Tuning a nanobody against ribonuclease P protein component 2

The starting design was a 124-residue nanobody that sat against ribonuclease P protein component 2 from Methanobacteriales, making its contacts through CDR3. The structures here were all predicted, and every verdict on binding came from evaluating those models, with nothing measured.

Target sequence: MKLKILPSSLRYKKRYIAFEIISELSLNRRDIINIIWDSCLKVYGECNVSKFRIWVTKLWCPPSLQHGRVMAGLLRCKRGEEKKVISALSLVSQYKGKRVVIHTLGVSGTMRAAMRKFILPLLKNSSGKLEK

Starting nanobody: QVQLVESGGGSVQAGGSLRLSCAASGSLSSLQTIAWFRQAPGKGREGVAVIEGGRTRYDAVKGRFTISQDNAKNTLYLQMNSLKPEDTAMYYCAADSDDFDLDLEELLLVMDYWGQGTQVTVSS

Backbone model:
């Protein structure tokens, strides 16, 4: 009996990118989607970006610091495209004339792994966040 | 987009019972994690019970509370028996479209939808 073939594309066609976004202004979900989408389009063009299958899955807003706005998030993309998406995120510097920075925390194949490795540590330690 | 509204709170003597309800505006069956949390005066919010992926888990209540859901009525319940004065708290319903396989303390940090809470007061 032949072992069944489990194509990785069926089980793991997605990658989760954990990120932190730091902004001078309060950002809602649509703002964050626009920031990410616009950066990807600027760098890669509509044809390539449509292949990324980008989806902002989850956002968390830890208690605001007096000096700025910090949010943690997970986005999902097609497996194999994560480096391109991360590159576009790293190029973000402003939105509506205000400063915005996105830090990639890490990549995982599952939401559970992304949560335990990257998101929960950030949320548990958000009060001590310093500029890097 | 889900709205959660709690009801059924009130005052009761120690040893008594209450059943809390949480009505959801969206389909409760599409949510993978649904839970009850509570916050006593002067204390942090803590987990009480959760249904995640069809499994129930409890914290700190030692078989006195039962979480259940009725998808036909789109309602989450918390049956609270043998109530003690230390159960006095604001009780919150929470939900999320994903299951995280996290403990209740961690779920507190990540749940998307929250109700406004219902007060439970247990007098001695």
């Amino acid at each position: 009996m032949k072992l069944k073939i489990l194509p990785s594309s069926l089980r793991y066609k997605k990658r989760y990118i954990a990120f932190e976004i730091i902004s001078e202004l309060s950002l809602n979900r649509r703002d964050i989607i626009n920031i990410i989408w616009d950066s990807c389009l600027k760098v890669y063009g509509e044809c390539n970006v449509s292949k990324f299958r980008i989806w902002v899955t989850k956002l968390w807003c830890p208690p605001s610091l007096q000096h700025g706005r910090v949010m943690a998030g997970l986005l999902r993309c097609k497996r194999g495209e994560e480096k391109k998406v991360i590159s576009a995120l790293s190029l973000v510097s402003q939105y509506k004339g205000k400063r915005v920075v996105i830090h990639t925390l890490g990549v995982s194949g599952t939401m559970r792994a992304a949560m335990r490795k990257f998101i929960l540590p950030l949320l548990k330690n958000s009060s001590g966040k310093l500029e890097k | 987009q889900v709205q959660l509204v709690e009801s059924g709170g009130g005052s009761v003597q120690a040893g008594g019972s209450l059943r809390l309800s949480c009505a959801a505006s969206g389909s409760l069956s599409s949510l993978q994690t649904i839970a009850w949390f509570r916050q006593a005066p002067g204390k942090g919010r803590e987990g009480v019970a959760v249904i995640e992926g069809g499994r129930t888990r409890y914290d700190a209540v030692k078989g006195r509370f039962t979480i259940s859901q009725d998808n036909a009525k789109n309602t989450l319940y918390l049956q609270m028996n043998s109530l003690k004065p230390e159960d006095t708290a604001m009780y919150y319903c929470a939900a999320d479209s994903d299951d995280f396989d996290l403990d209740l303390e961690e779920l507190l940090l990540v749940m998307d939808y929250w109700g406004q809470g219902t007060q439970v007061t247990v007098s001695s």

Numbering runs sequentially along each chain, without an antibody scheme. The site combined a strand carrying the target's K58 and W60 with a helical surface running from M111 to K124. The binder's acidic residues formed salt bridges: D96, D98 and D112 with K58, D101 with R112, and E106 with R116 and K124. Among its hydrophobic residues, F100 lay against the target's M111 and M115, L102 against R116 and L120, and L109 against L120 and K124. Binder V110 rested on W60 and M115, with a backbone hydrogen bond to W60. Each candidate was built on the best design so far, called the parent.

The first candidate carried S97E and D101Y in CDR3, and predicted binding was essentially unchanged. S97 had only grazed the target's K58, and the glutamate found no lasting partner. Y101 lay against the target's R112 in place of the salt bridge, which suggested that this charge pair was dispensable. The starting design remained the parent.

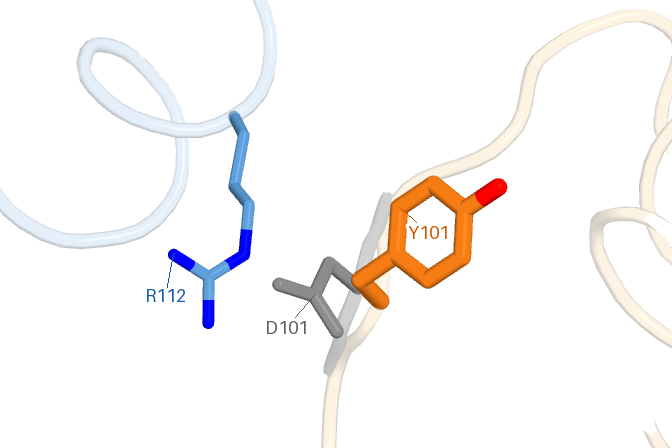
D101Y beside target R112, with the old binder overlaid on the new pose; old side chains are gray, new ones orange and target residues blue. Throughout, dashed lines are the polar contacts of just the one model drawn; some don't hold up in repeat predictions, and the text doesn't count them.

With F100Q and L109F, the next candidate came out far behind in the prediction. The model could not place it reliably, so there were no new contacts to read. A polar glutamine may have suited the target's methionines poorly, or phenylalanine may have been too bulky beside its L120 and K124. Neither was kept.

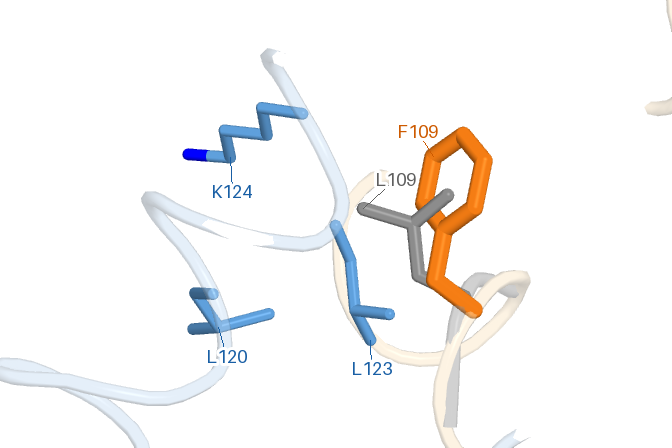
L109F near target L120, L123 and K124, with the candidate overlaid on the parent's pose.

I34L in CDR1 and D101G in CDR3 gave stronger predicted binding. Position 34 had no persistent target contact with either side chain. At 101, the salt bridge to the target's R112 gave way to a backbone hydrogen bond, and the pose shifted. Glycine's flexibility may have let the loop settle differently, although an indirect effect of L34 could not be excluded. This became the parent.

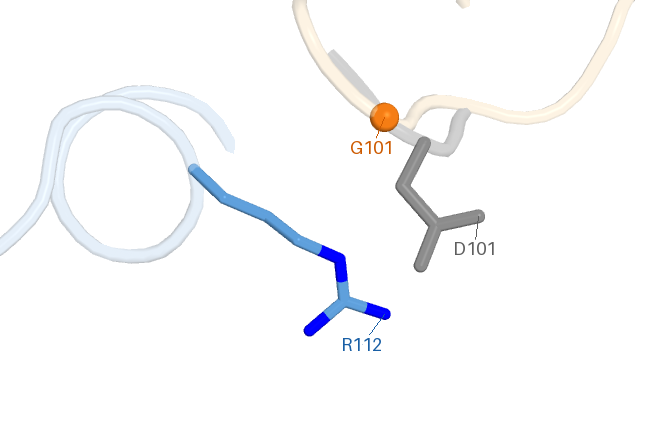
D101G next to target R112.

Adding Q32R in CDR1 and D98Y in CDR3 produced a candidate that was predicted to bind better. Residue 32 made no regular contact before or after. D98 had touched the target's K58 and M111; tyrosine kept both contacts, gave up the salt bridge, lay against T57 and hydrogen-bonded to W55. A ring with a polar tip plausibly covered more of the strand while D96 and D112 still paired with the lysine. Both substitutions were carried forward, and their contributions were never separated.

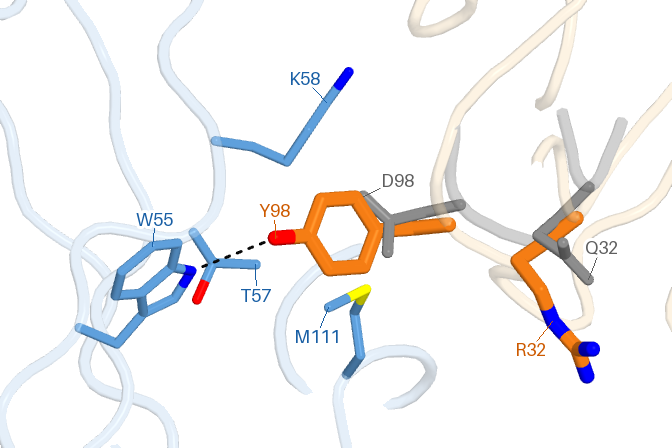
D98Y and Q32R, shown with target W55, T57, K58 and M111.

Predicted binding was much weaker with G101W and E106F. The tryptophan leaned on the target's R112 and made a backbone hydrogen bond to R116. F106 touched L120 and K124, but the glutamate's salt bridge to R116 was gone, as was binder Y98's hydrogen bond to W55. The added aromatic surface apparently did not repay those polar losses, and the parent stayed.

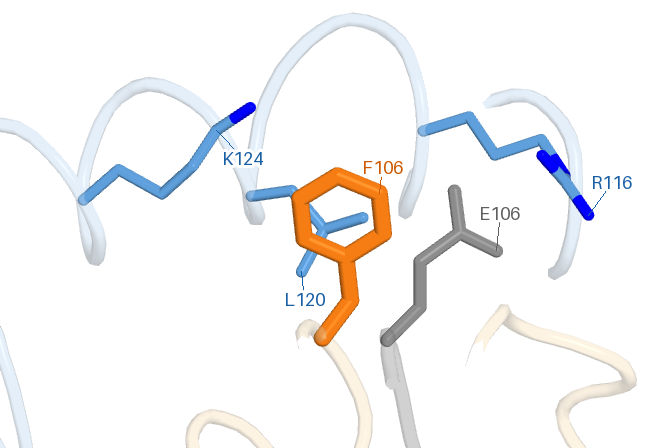
E106F with target R116, L120 and K124.

The candidate with F100G and L102P was far less likely to bind, by the model, and had no dependable pose. In the parent, these two side chains covered the target's K58, M111, M115, R116 and L120. Glycine removed one entirely, while proline shortened the other and constrained the backbone. Either could have undermined the hydrophobic center of the interface, and both were dropped.

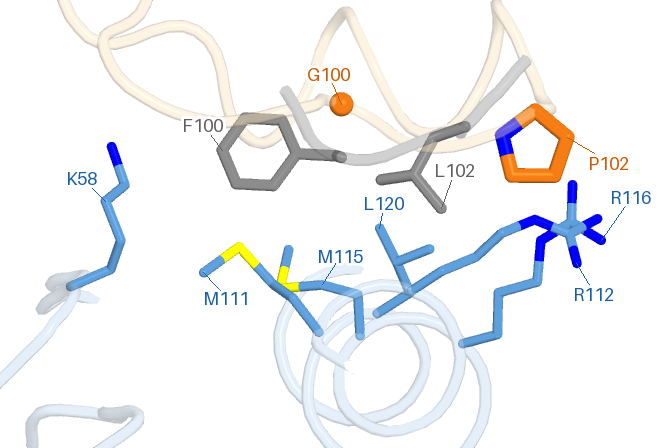
L102P and F100G overlaid on the parent's pose, with target K58, M111, R112, M115, R116 and L120.

D96V with F100Y also fell far behind in the prediction. Valine only brushed the target's K58, where aspartate had formed a salt bridge. Y100 kept the methionine contacts but lost K58, and binder Y98 left W55, T57 and K58 for R112. New salt bridges, from binder D99 to R112 and from E106 to K124, evidently did not make up for the loosened hold on the strand. The parent was retained.

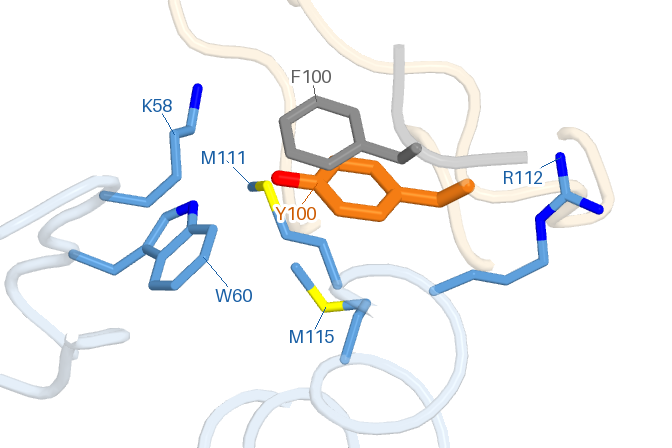
F100Y among target K58, W60, M111, R112 and M115.

Next came Y58A in the binder's CDR2 and F100L in CDR3, and this candidate came out ahead in the prediction. Binder position 58 had no sustained target contact in either form. Leucine touched only the target's M115, where phenylalanine had also reached K58 and M111. Meanwhile, binder V110 gained a backbone hydrogen bond to K58 and a contact with L120. The smaller side chain may have let the loop seat more closely, though Y58A could also have contributed. This was the new parent.

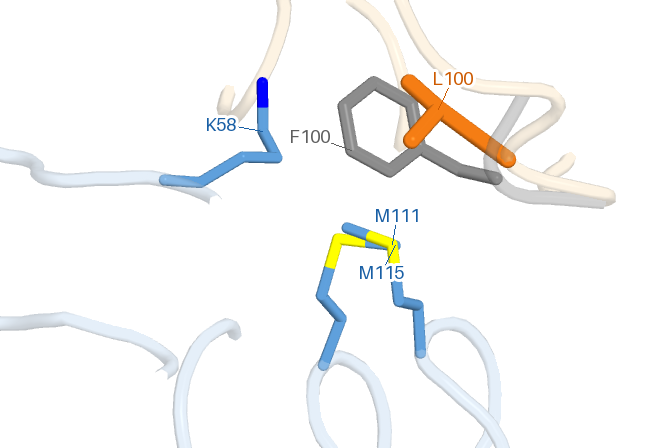
F100L with target K58, M111 and M115.

Y98W together with G101Y was predicted to bind worse. Tryptophan lay against the target's W55, T57, K58 and M111, exchanging the hydrogen bond to W55 for one to the backbone of T57. Y101 made a backbone hydrogen bond to R112, which glycine by now only skimmed. The contacts did not clearly explain the decline, and neither substitution was adopted.

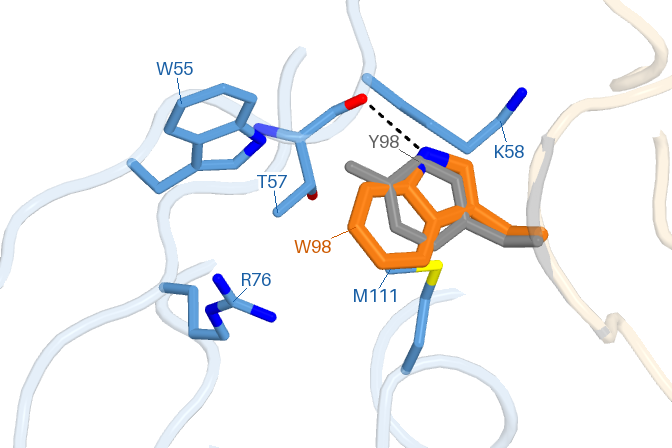
Y98W with target W55, T57, K58, R76 and M111.

For L100A and G101L, predicted binding was weaker. Alanine still touched the target's M115, and L101 made a backbone hydrogen bond to R112. A methyl group may have covered the methionine too thinly, or the loop may have missed glycine's freedom. The parent was unchanged.

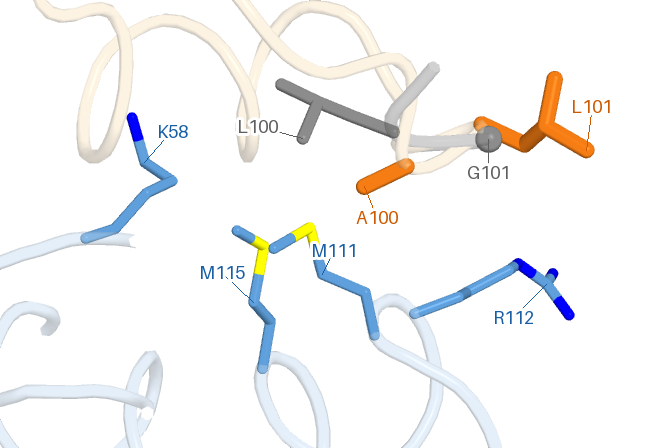
L100A and G101L near target K58, M111, R112 and M115.

Combining D96W and G101E left the candidate much less likely to bind, by the model. W96 made only glancing contact with the target's K58 and M115, so its salt bridge was lost, and binder Y98 again came away from W55, T57 and K58. E101 formed a salt bridge with R112, while binder L100 reached R112 and L109 reached L123. As with the D96V candidate, gains on the helical side did not seem to offset losses on the strand. It was set aside.

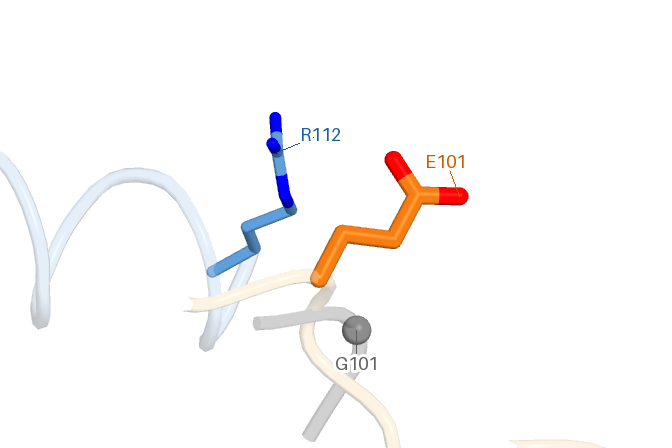
G101E beside target R112.

L102R and D112E made predicted binding far weaker, with no trustworthy pose. Arginine put a positive charge where leucine had lain against the target's M115, R116 and L120, in an already basic area. Glutamate kept the charge of binder D112, but its extra length may have spoiled the pairing with K58. The two effects could not be told apart, and the parent stood.

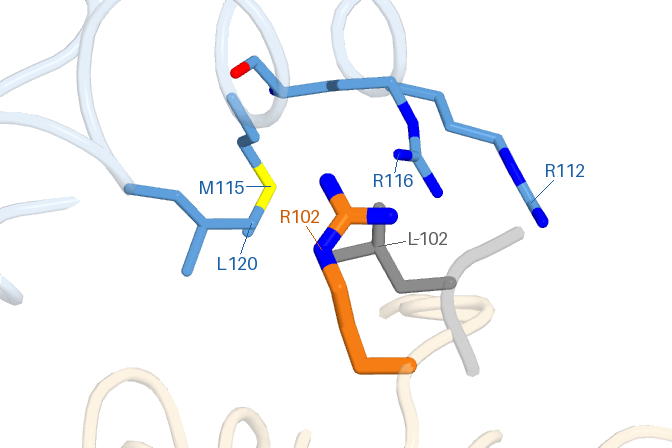
L102R with target R112, M115, R116 and L120.

A candidate bearing D96Y and V110P was predicted to bind much worse, and its placement was uncertain. Tyrosine removed a charge that had paired with the target's K58. Proline, which has no backbone NH, could have disrupted V110's hydrogen bonding to K58 and W60, along with its fit against W60, M115 and L120. Both were discarded.

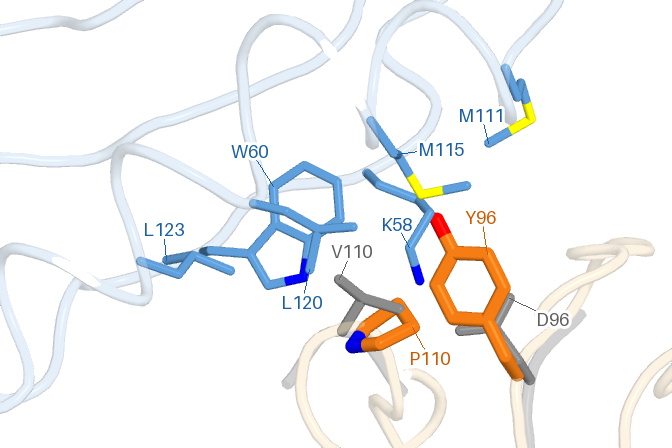
V110P and D96Y overlaid on the parent's pose, with target K58, W60, M111, M115, L120 and L123.

The prediction put D103P with D112Y far behind the parent, again without a reliable pose. Binder D103 had scarcely reached the target's R116, but proline could have bent the loop. Tyrosine could not reproduce binder D112's salt bridge to K58. Neither went forward.

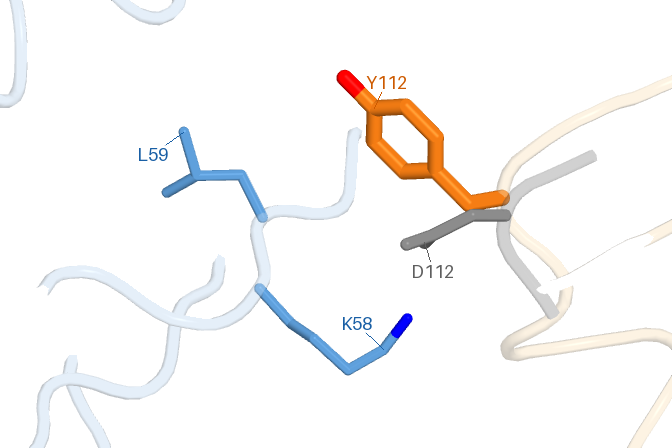
D112Y near target K58 and L59.

With D96Y and L109I, predicted binding was much weaker, and the model settled on no convincing arrangement. Isoleucine's branching might have altered the fit against the target's L120 and K124. The loss of D96's salt bridge to K58 was the likelier cause, since every candidate lacking that aspartate had fared badly. This pair was not kept either.

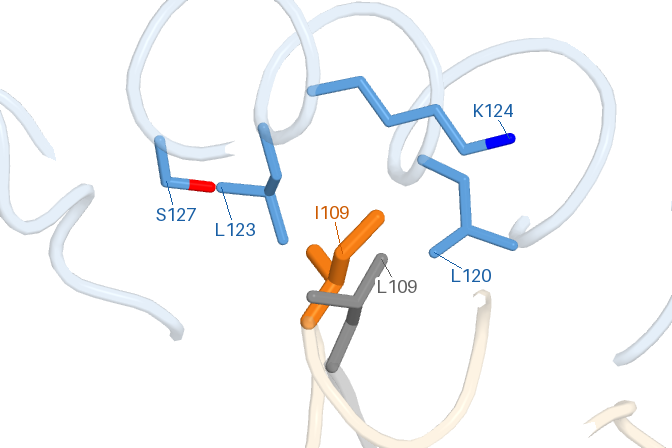
L109I with target L120, L123, K124 and S127.

The best design overall was therefore the parent established by Y58A and F100L, which also carried Q32R, I34L, D98Y and D101G. It was predicted to bind far better than the start, with a confidently modelled interface.

Final nanobody: QVQLVESGGGSVQAGGSLRLSCAASGSLSSLRTLAWFRQAPGKGREGVAVIEGGRTRADAVKGRFTISQDNAKNTLYLQMNSLKPEDTAMYYCAADSYDLGLDLEELLLVMDYWGQGTQVTVSS

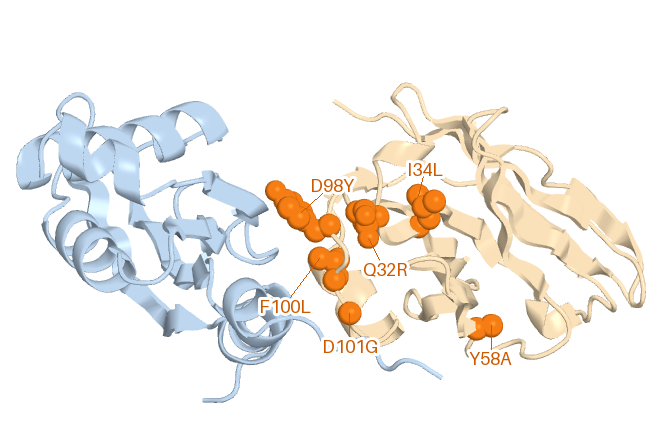
The final complex, with the target pale blue, the binder pale orange and side chains that differ from the start as orange spheres.

Since substitutions always came in pairs, the preference at any one position remains an inference. On the strand side, the predictions favored aspartates at binder positions 96 and 112 to pair with the target's K58, tyrosine at 98 to reach W55 and T57, and valine at 110 with its backbone free to bond to K58 and W60. On the helical side, they favored leucines at 100, 102 and 109 over the target's M115, L120 and the long stems of R116 and K124, glutamate at 106 to meet R116, and glycine at 101, where a salt bridge to R112 appeared unnecessary. They argued against replacing the acids around K58 or at 106, putting tiny, polar or charged residues at 100 or 102, introducing prolines into this loop, and trading contacts on the strand for extra ones on the helix.